A tryptophan on a helix of the target offers a binder a broad aromatic face, with a tyrosine and a glutamate close by. The site continues across a sheet of mixed polar and greasy residues and along a leucine-rich loop. The target is NADH-quinone oxidoreductase subunit C from Chloroflexota, or possibly one domain of it, and the binder is a 75-residue miniprotein with three helices.

Target sequence: MAEEETTESISEEEVSADLDPIIVEKITTLENILGTYDITITSFLGEINIHIQRTDLLDILTILKNSPETSCNLFLCLSIVDYEDRFEAVYHLQSTTLNHRYVIKSSLDKDKPLISSCIGLWKGSDWYEREGHDLFGVVFEGHPNLSPLLLYEEFEGYPGRKDFPFNDYKEW

Starting binder: MSEIEKILKEYFDLVMKSIEYNSSEDIDKYSKEYHDKLVAFGLRKNEIHEELENSPELKKLKKELKEYLEYRRNN

Every structure here is predicted, and every outcome comes from comparing modelled interfaces, with nothing measured.

At the start, binder Y11, H49, L52 and L58 gather around that tryptophan, target W127. The binder's second helix crosses the sheet near target H92, and its third follows the loop around target L150. Each trial makes substitutions in the current lead, initially the starting binder, and is judged against it.

## Trial 1: Two glutamates and an isoleucine

What do S23E, D28E and K45I do together?

Result: The binder is far less likely to bind, by the model, and has no reliable pose. Binder S23 and D28 only graze the target, whereas K45 lies against target Y128 and forms a salt bridge with target E131. Isoleucine cannot make that charge pair, a plausible cause, though any of the three could contribute.

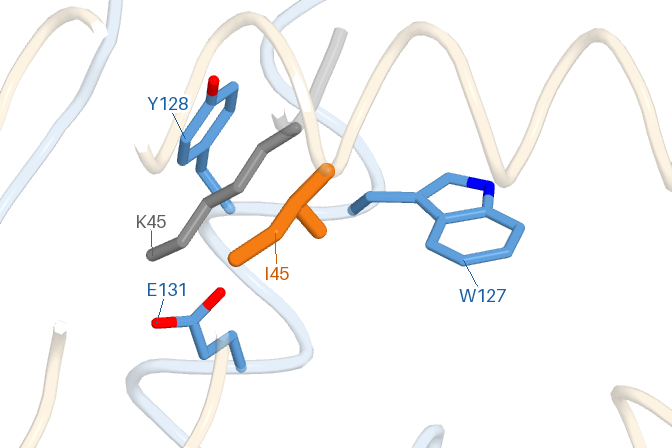
K45I near target W127, Y128 and E131, with the variant laid onto the earlier pose (old side chain gray, new orange, target residues blue). Each close-up shows one of several predicted models, with close polar atoms joined by dashes; the text follows the consensus of the predictions, so the two can differ.

## Trial 2: Helices two and three

How does the binder fare with H49K, L65M and R72F?

Result: Predicted affinity holds about level, and the lead stays. Lysine at 49 keeps the histidine's contact with target W127 but loses target Y128. Positions 65 and 72 only brush the target before and after, so the new greasy side chains seem to find little to hold.

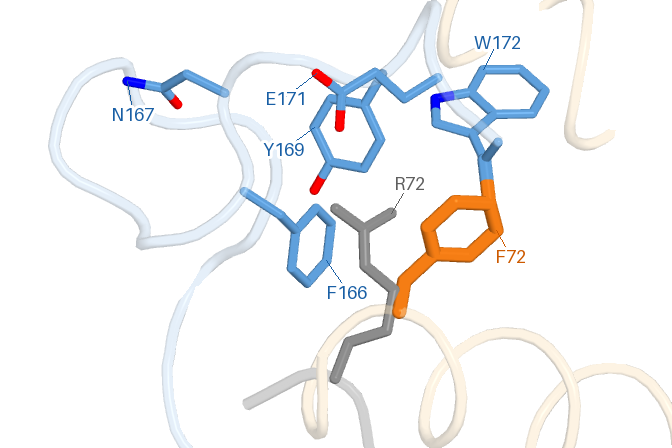
R72F near target F166, Y169 and W172.

## Trial 3: A loop tyrosine and two helix positions

What follows from Y30L, K45R and L58P?

Result: The modelled interaction gets much weaker, and the binder shifts. Binder Y30 rests on target N49 and H51, and L58 on target W127; neither replacement keeps a steady contact. Arginine at 45 touches target W127 and Y128 but lacks the salt bridge. Proline may also disturb the third helix, so there are several suspects.

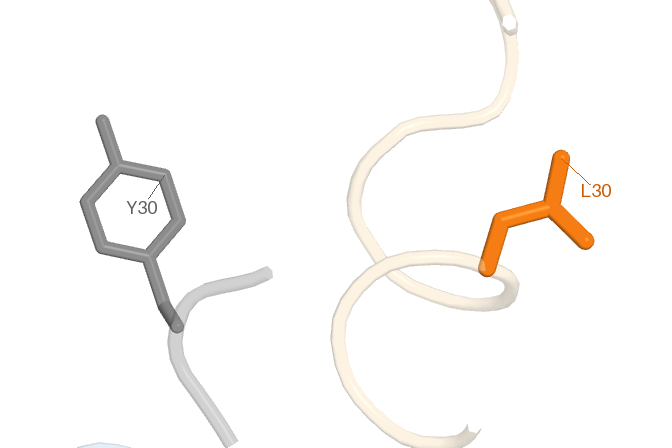
Y30L, with the old binder laid onto the new pose and no target residue close enough to draw.

## Trial 4: One change in each helix

Where do M16Q, H35M and L69F take the design?

Result: Predicted affinity falls sharply, with no dependable pose. Binder M16 has no steady contact, L69 lies against target L151 and F155, and H35 hydrogen bonds to target N49 and H92. Methionine is a poor substitute for such a polar partner, but its effect cannot be separated from the others.

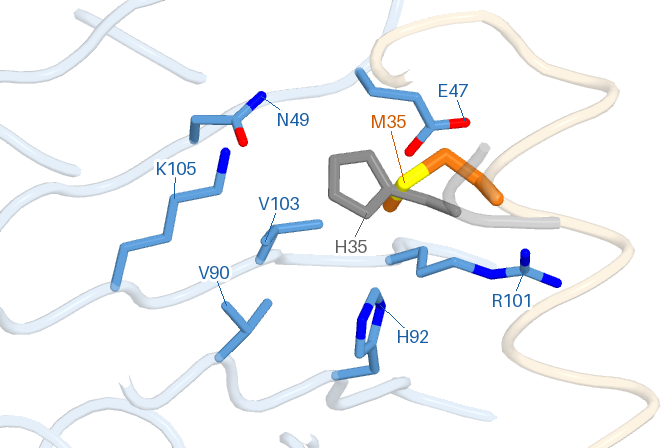
H35M among target E47, N49, H92 and V103.

## Trial 5: One more carbon

What does V39I do alone?

Result: It is predicted to be harmless, but no improvement, so valine stays. Isoleucine keeps valine's packing on target L76 and H92 and also reaches target R101. This spot apparently accepts either branched side chain.

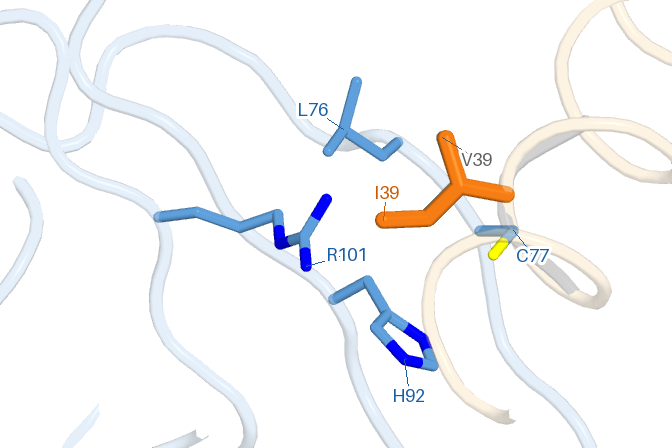
V39I beside target L76, H92 and R101.

## Trial 6: The sheet and the loop

What happens with H35N, L38I and L65Y?

Result: The modelled interaction gets stronger, and this becomes the current lead. Asparagine at 35 trades histidine's hydrogen bonds for one to target E47 and still touches target H92, as does isoleucine at 38. Where L65 only skims target L150, the larger tyrosine packs on target Y152. This trial alone cannot divide the credit.

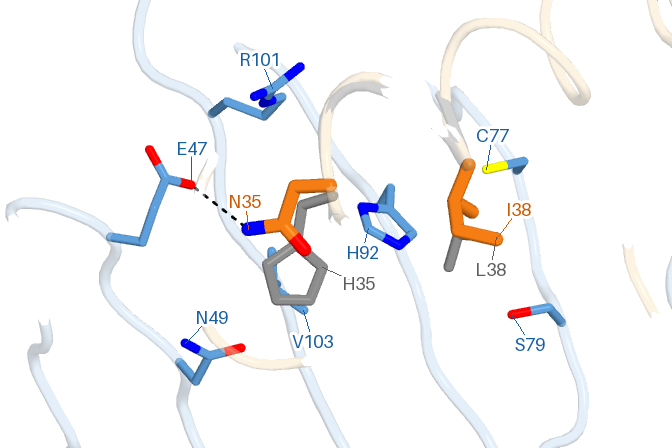
H35N and L38I near target E47, N49, S79 and H92.

## Trial 7: Position 65 alone

What if Y65L restores the original leucine?

Result: By the model, the binder is less likely to bind, so tyrosine stays. Leucine touches target L151 in place of Y152. This reversal isolates position 65 and suggests that tyrosine supplies at least part of the previous gain, perhaps because a broad ring covers this loop better.

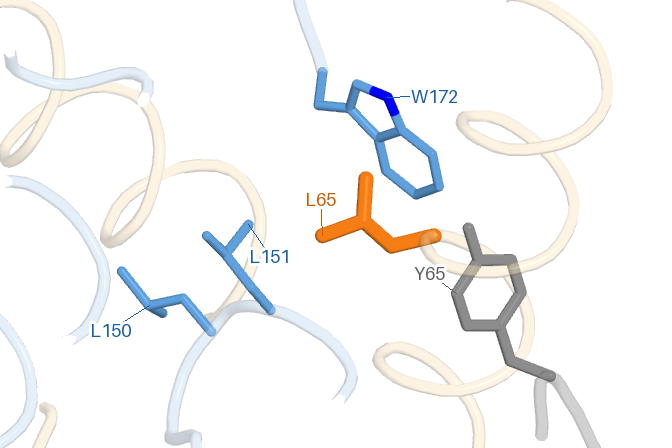
Y65L near target L150, L151 and W172, with the old binder laid onto the new pose.

## Trial 8: A leucine isomer

Does L8I, in the first helix, change anything?

Result: Predicted affinity rises, and L8I joins the lead. Neither side chain touches the target steadily. Elsewhere, binder V15 leaves target L150 and binder E53 loses a hydrogen bond to target W127. The contacts do not explain the gain.

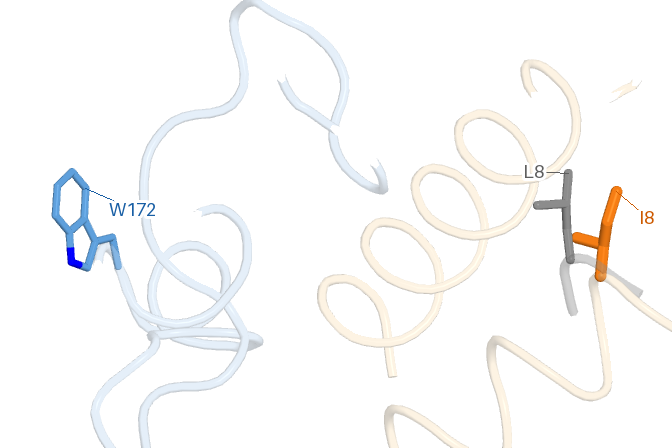
L8I near target W172.

## Trial 9: Serine to alanine

What is the effect of S23A?

Result: The modelled interaction is essentially unchanged, and serine stays. In the lead, binder S23 makes a backbone hydrogen bond with target K162. Alanine simply rests against that lysine, suggesting the serine hydroxyl is dispensable.

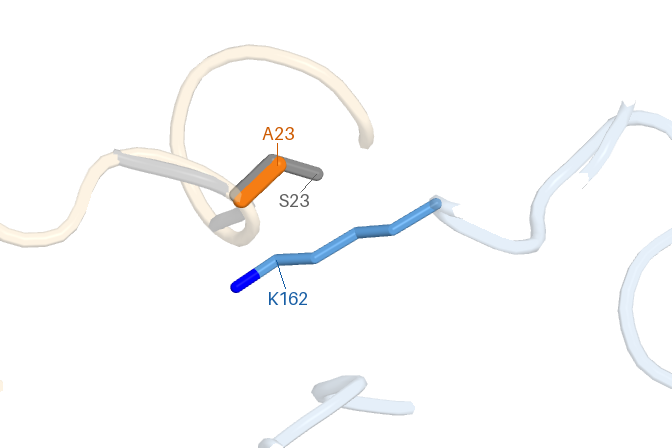
S23A beside target K162.

## Trial 10: Along the second helix

How do N35Q, I38E and E53K play out?

Result: The binder is about as likely to bind, by the model, and the lead stays. Glutamine at 35 gives up the hydrogen bond to target E47 and packs on target H92 and V103. Glutamate at 38 exchanges packing on target H92 for a hydrogen bond to target S79. Lysine at 53 removes a like-charge pairing with target D126 and touches target W127. Gains and losses may cancel.

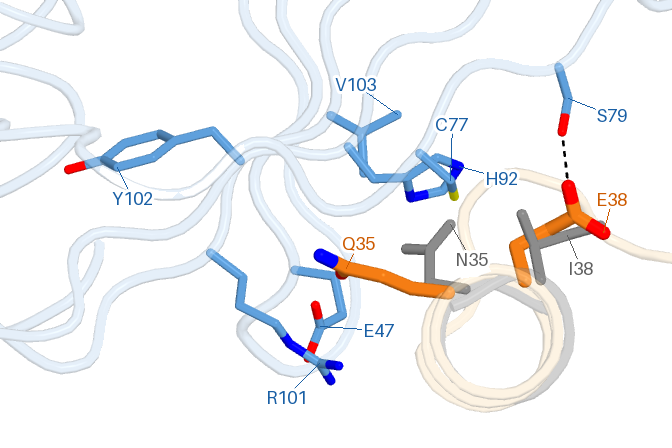
N35Q and I38E near target E47, S79, H92 and V103.

## Trial 11: The last residue

Does N75D matter?

Result: Predicted affinity barely moves, and the substitution is not kept. Neither residue makes a steady target contact, so the added negative charge probably has little to act on.

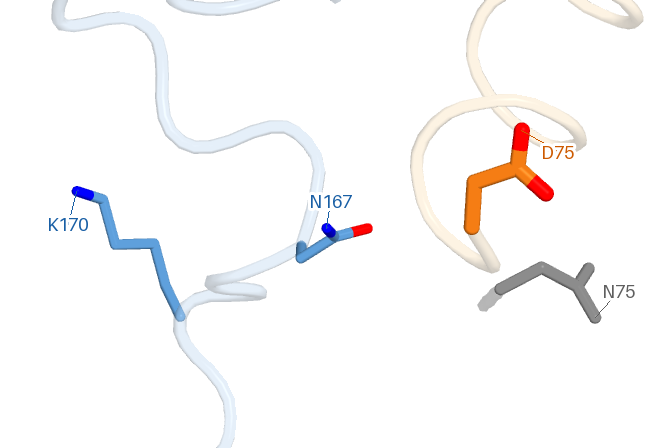
N75D near target N167 and K170.

## Trial 12: Two lysines and a tyrosine

What comes of K29R, Y34S and K45Q?

Result: The set is predicted to be very harmful. Arginine at 29 moves from target V81 to Y83, keeping the backbone hydrogen bond with target K105. Serine at 34 loses tyrosine's light touch on target V81. Glutamine at 45 still packs on target Y128 but reduces the salt bridge with target E131 to a neutral hydrogen bond. Both lysine changes are plausible contributors.

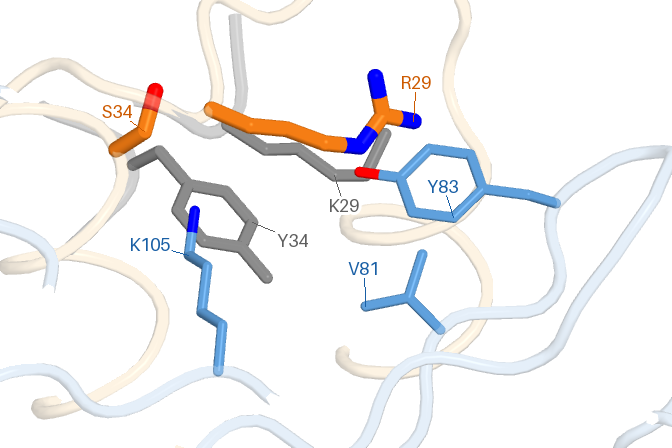
K29R and Y34S near target V81, Y83 and K105.

## Trial 13: Position 29 alone

How does K29Q fare by itself?

Result: Predicted affinity falls, so lysine stays. Glutamine keeps the backbone bond with target K105 and hydrogen bonds to target Y83, but loses the packing on target V81 and the positive charge. Lysine's long, charged side chain seems to suit this spot, though which feature matters is unresolved.

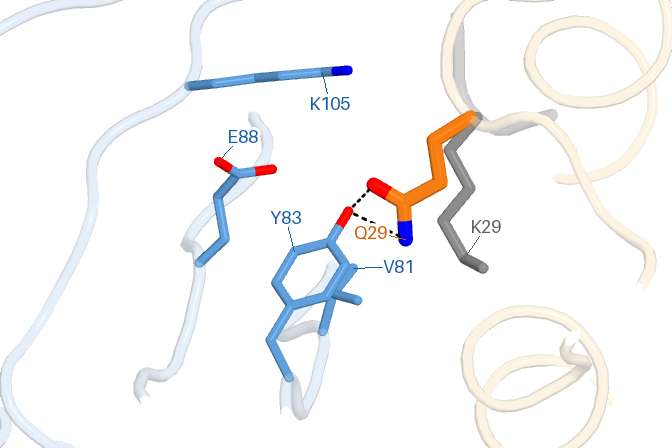
K29Q among target V81, Y83, E88 and K105.

## Trial 14: Neighbours at 45 and 46

What do K45R, N46Q and R73Y bring?

Result: The modelled interaction weakens, and the pose shifts. Arginine at 45 keeps the salt bridge to target E131 but leaves target Y128, so charge alone may not be enough. The longer glutamine at 46 holds target Y128 but loses asparagine's hydrogen bond to the backbone of target L76. Tyrosine at 73 loses an already marginal contact. None can be singled out.

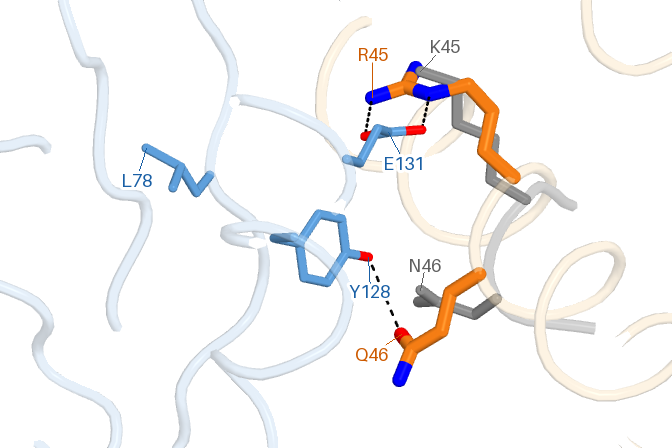
K45R and N46Q near target L78, Y128 and E131, with the old binder laid onto the new pose.

## Trial 15: Three positive charges

What happens when K29V, K62N and R72Y are combined?

Result: Binding becomes much less likely, by the model. Valine at 29 keeps target V81 and K105 and adds target Y83. Asparagine at 62 moves its hydrogen bonding from the backbone of target P148 to that of L150 and L151, while tyrosine at 72 loses arginine's packing on target F166. With new contacts appearing too, these changes do not readily explain so large a drop.

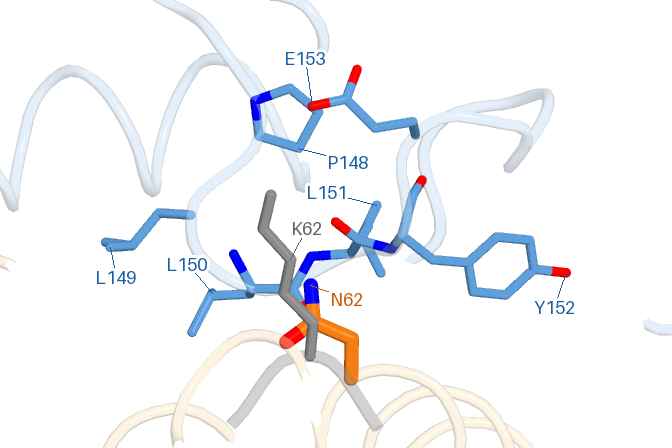
K62N along the target loop from P148 to E153.

## Trial 16: Smaller side chains

How does the design respond to I19A, E53D and L58N?

Result: Together they are predicted to be harmless, and the lead stays. Alanine at 19 loses isoleucine's packing on target F136 and G160. Asparagine at 58 only grazes target W127, where leucine packs against it, and aspartate at 53 grazes it too, without glutamate's close approach to target D126. Binder L61 now reaches target W127 and L149, which may compensate.

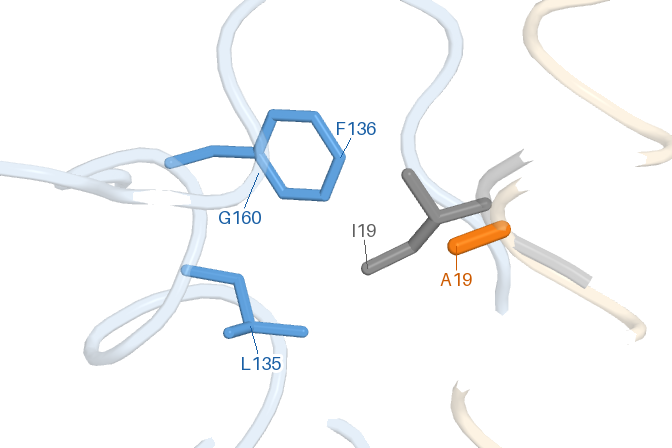
I19A near target L135, F136 and G160.

## Trial 17: Tyrosine to methionine

What does Y11M do?

Result: The substitution is predicted to be harmful, and tyrosine stays. Binder Y11 packs on target W127 and L150 and hydrogen bonds to target E131, while methionine keeps only L150. Binder K45 also slips off target Y128. A ring tipped with a hydroxyl probably suits this mix of greasy and acidic neighbours better.

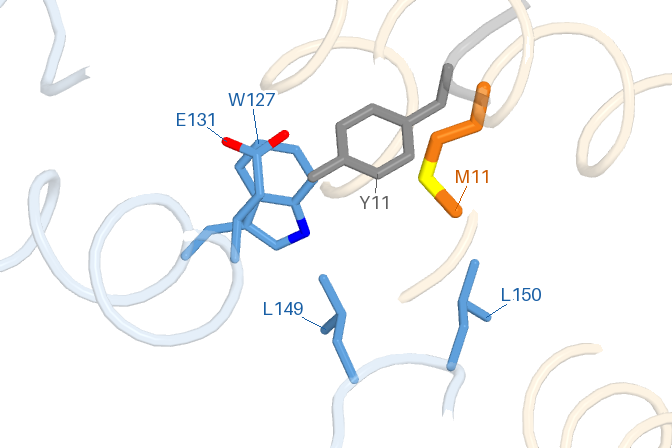
Y11M among target W127, E131, L149 and L150.

## What this target wants

The best design is the lead from trial 8, carrying L8I, H35N, L38I and L65Y. It has a confidently modelled interface and higher predicted affinity than the start.

Final binder: MSEIEKIIKEYFDLVMKSIEYNSSEDIDKYSKEYNDKIVAFGLRKNEIHEELENSPELKKLKKEYKEYLEYRRNN

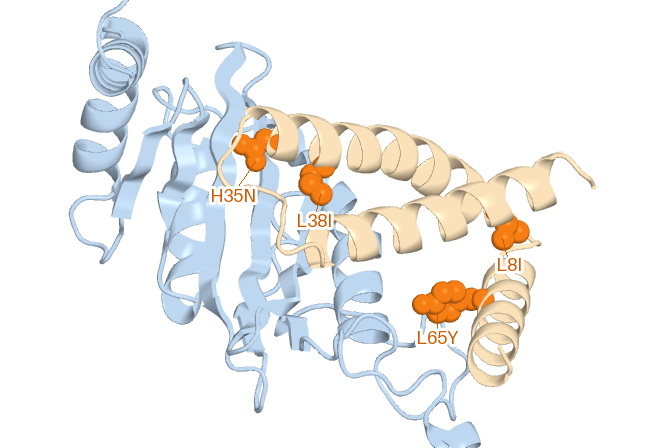
The final complex, with the target pale blue, the binder pale orange and the side chains that differ from the start as orange spheres.

The predictions favor tyrosine at binder 11, linking target W127, L150 and E131, and tyrosine at 65, which finally rests on target L150 and L151. They also favor lysine at 29, beside target V81 and K105, and isoleucine at 8 for reasons the contacts leave open. Single substitutions support each of these.

Evidence from combined substitutions favors keeping binder K45, which both packs on target Y128 and pairs with target E131, along with Y30 on the sheet, N46 at target L76 and Y128, and K62 along the loop. Near target H92, the model accepts a polar residue at binder 35, leucine, isoleucine or glutamate at 38, and valine or isoleucine at 39. Binder positions 19, 23, 53 and 75 also look tolerant.

The predictions argue against replacing the tyrosines at 11 and 65 with plain greasy chains, exchanging the lysines at 29 and 45 even for arginine, and, more tentatively, putting proline in the third helix. They favor side chains that match both the shape and the polarity of their patch, since a new contact alone often brings no predicted gain.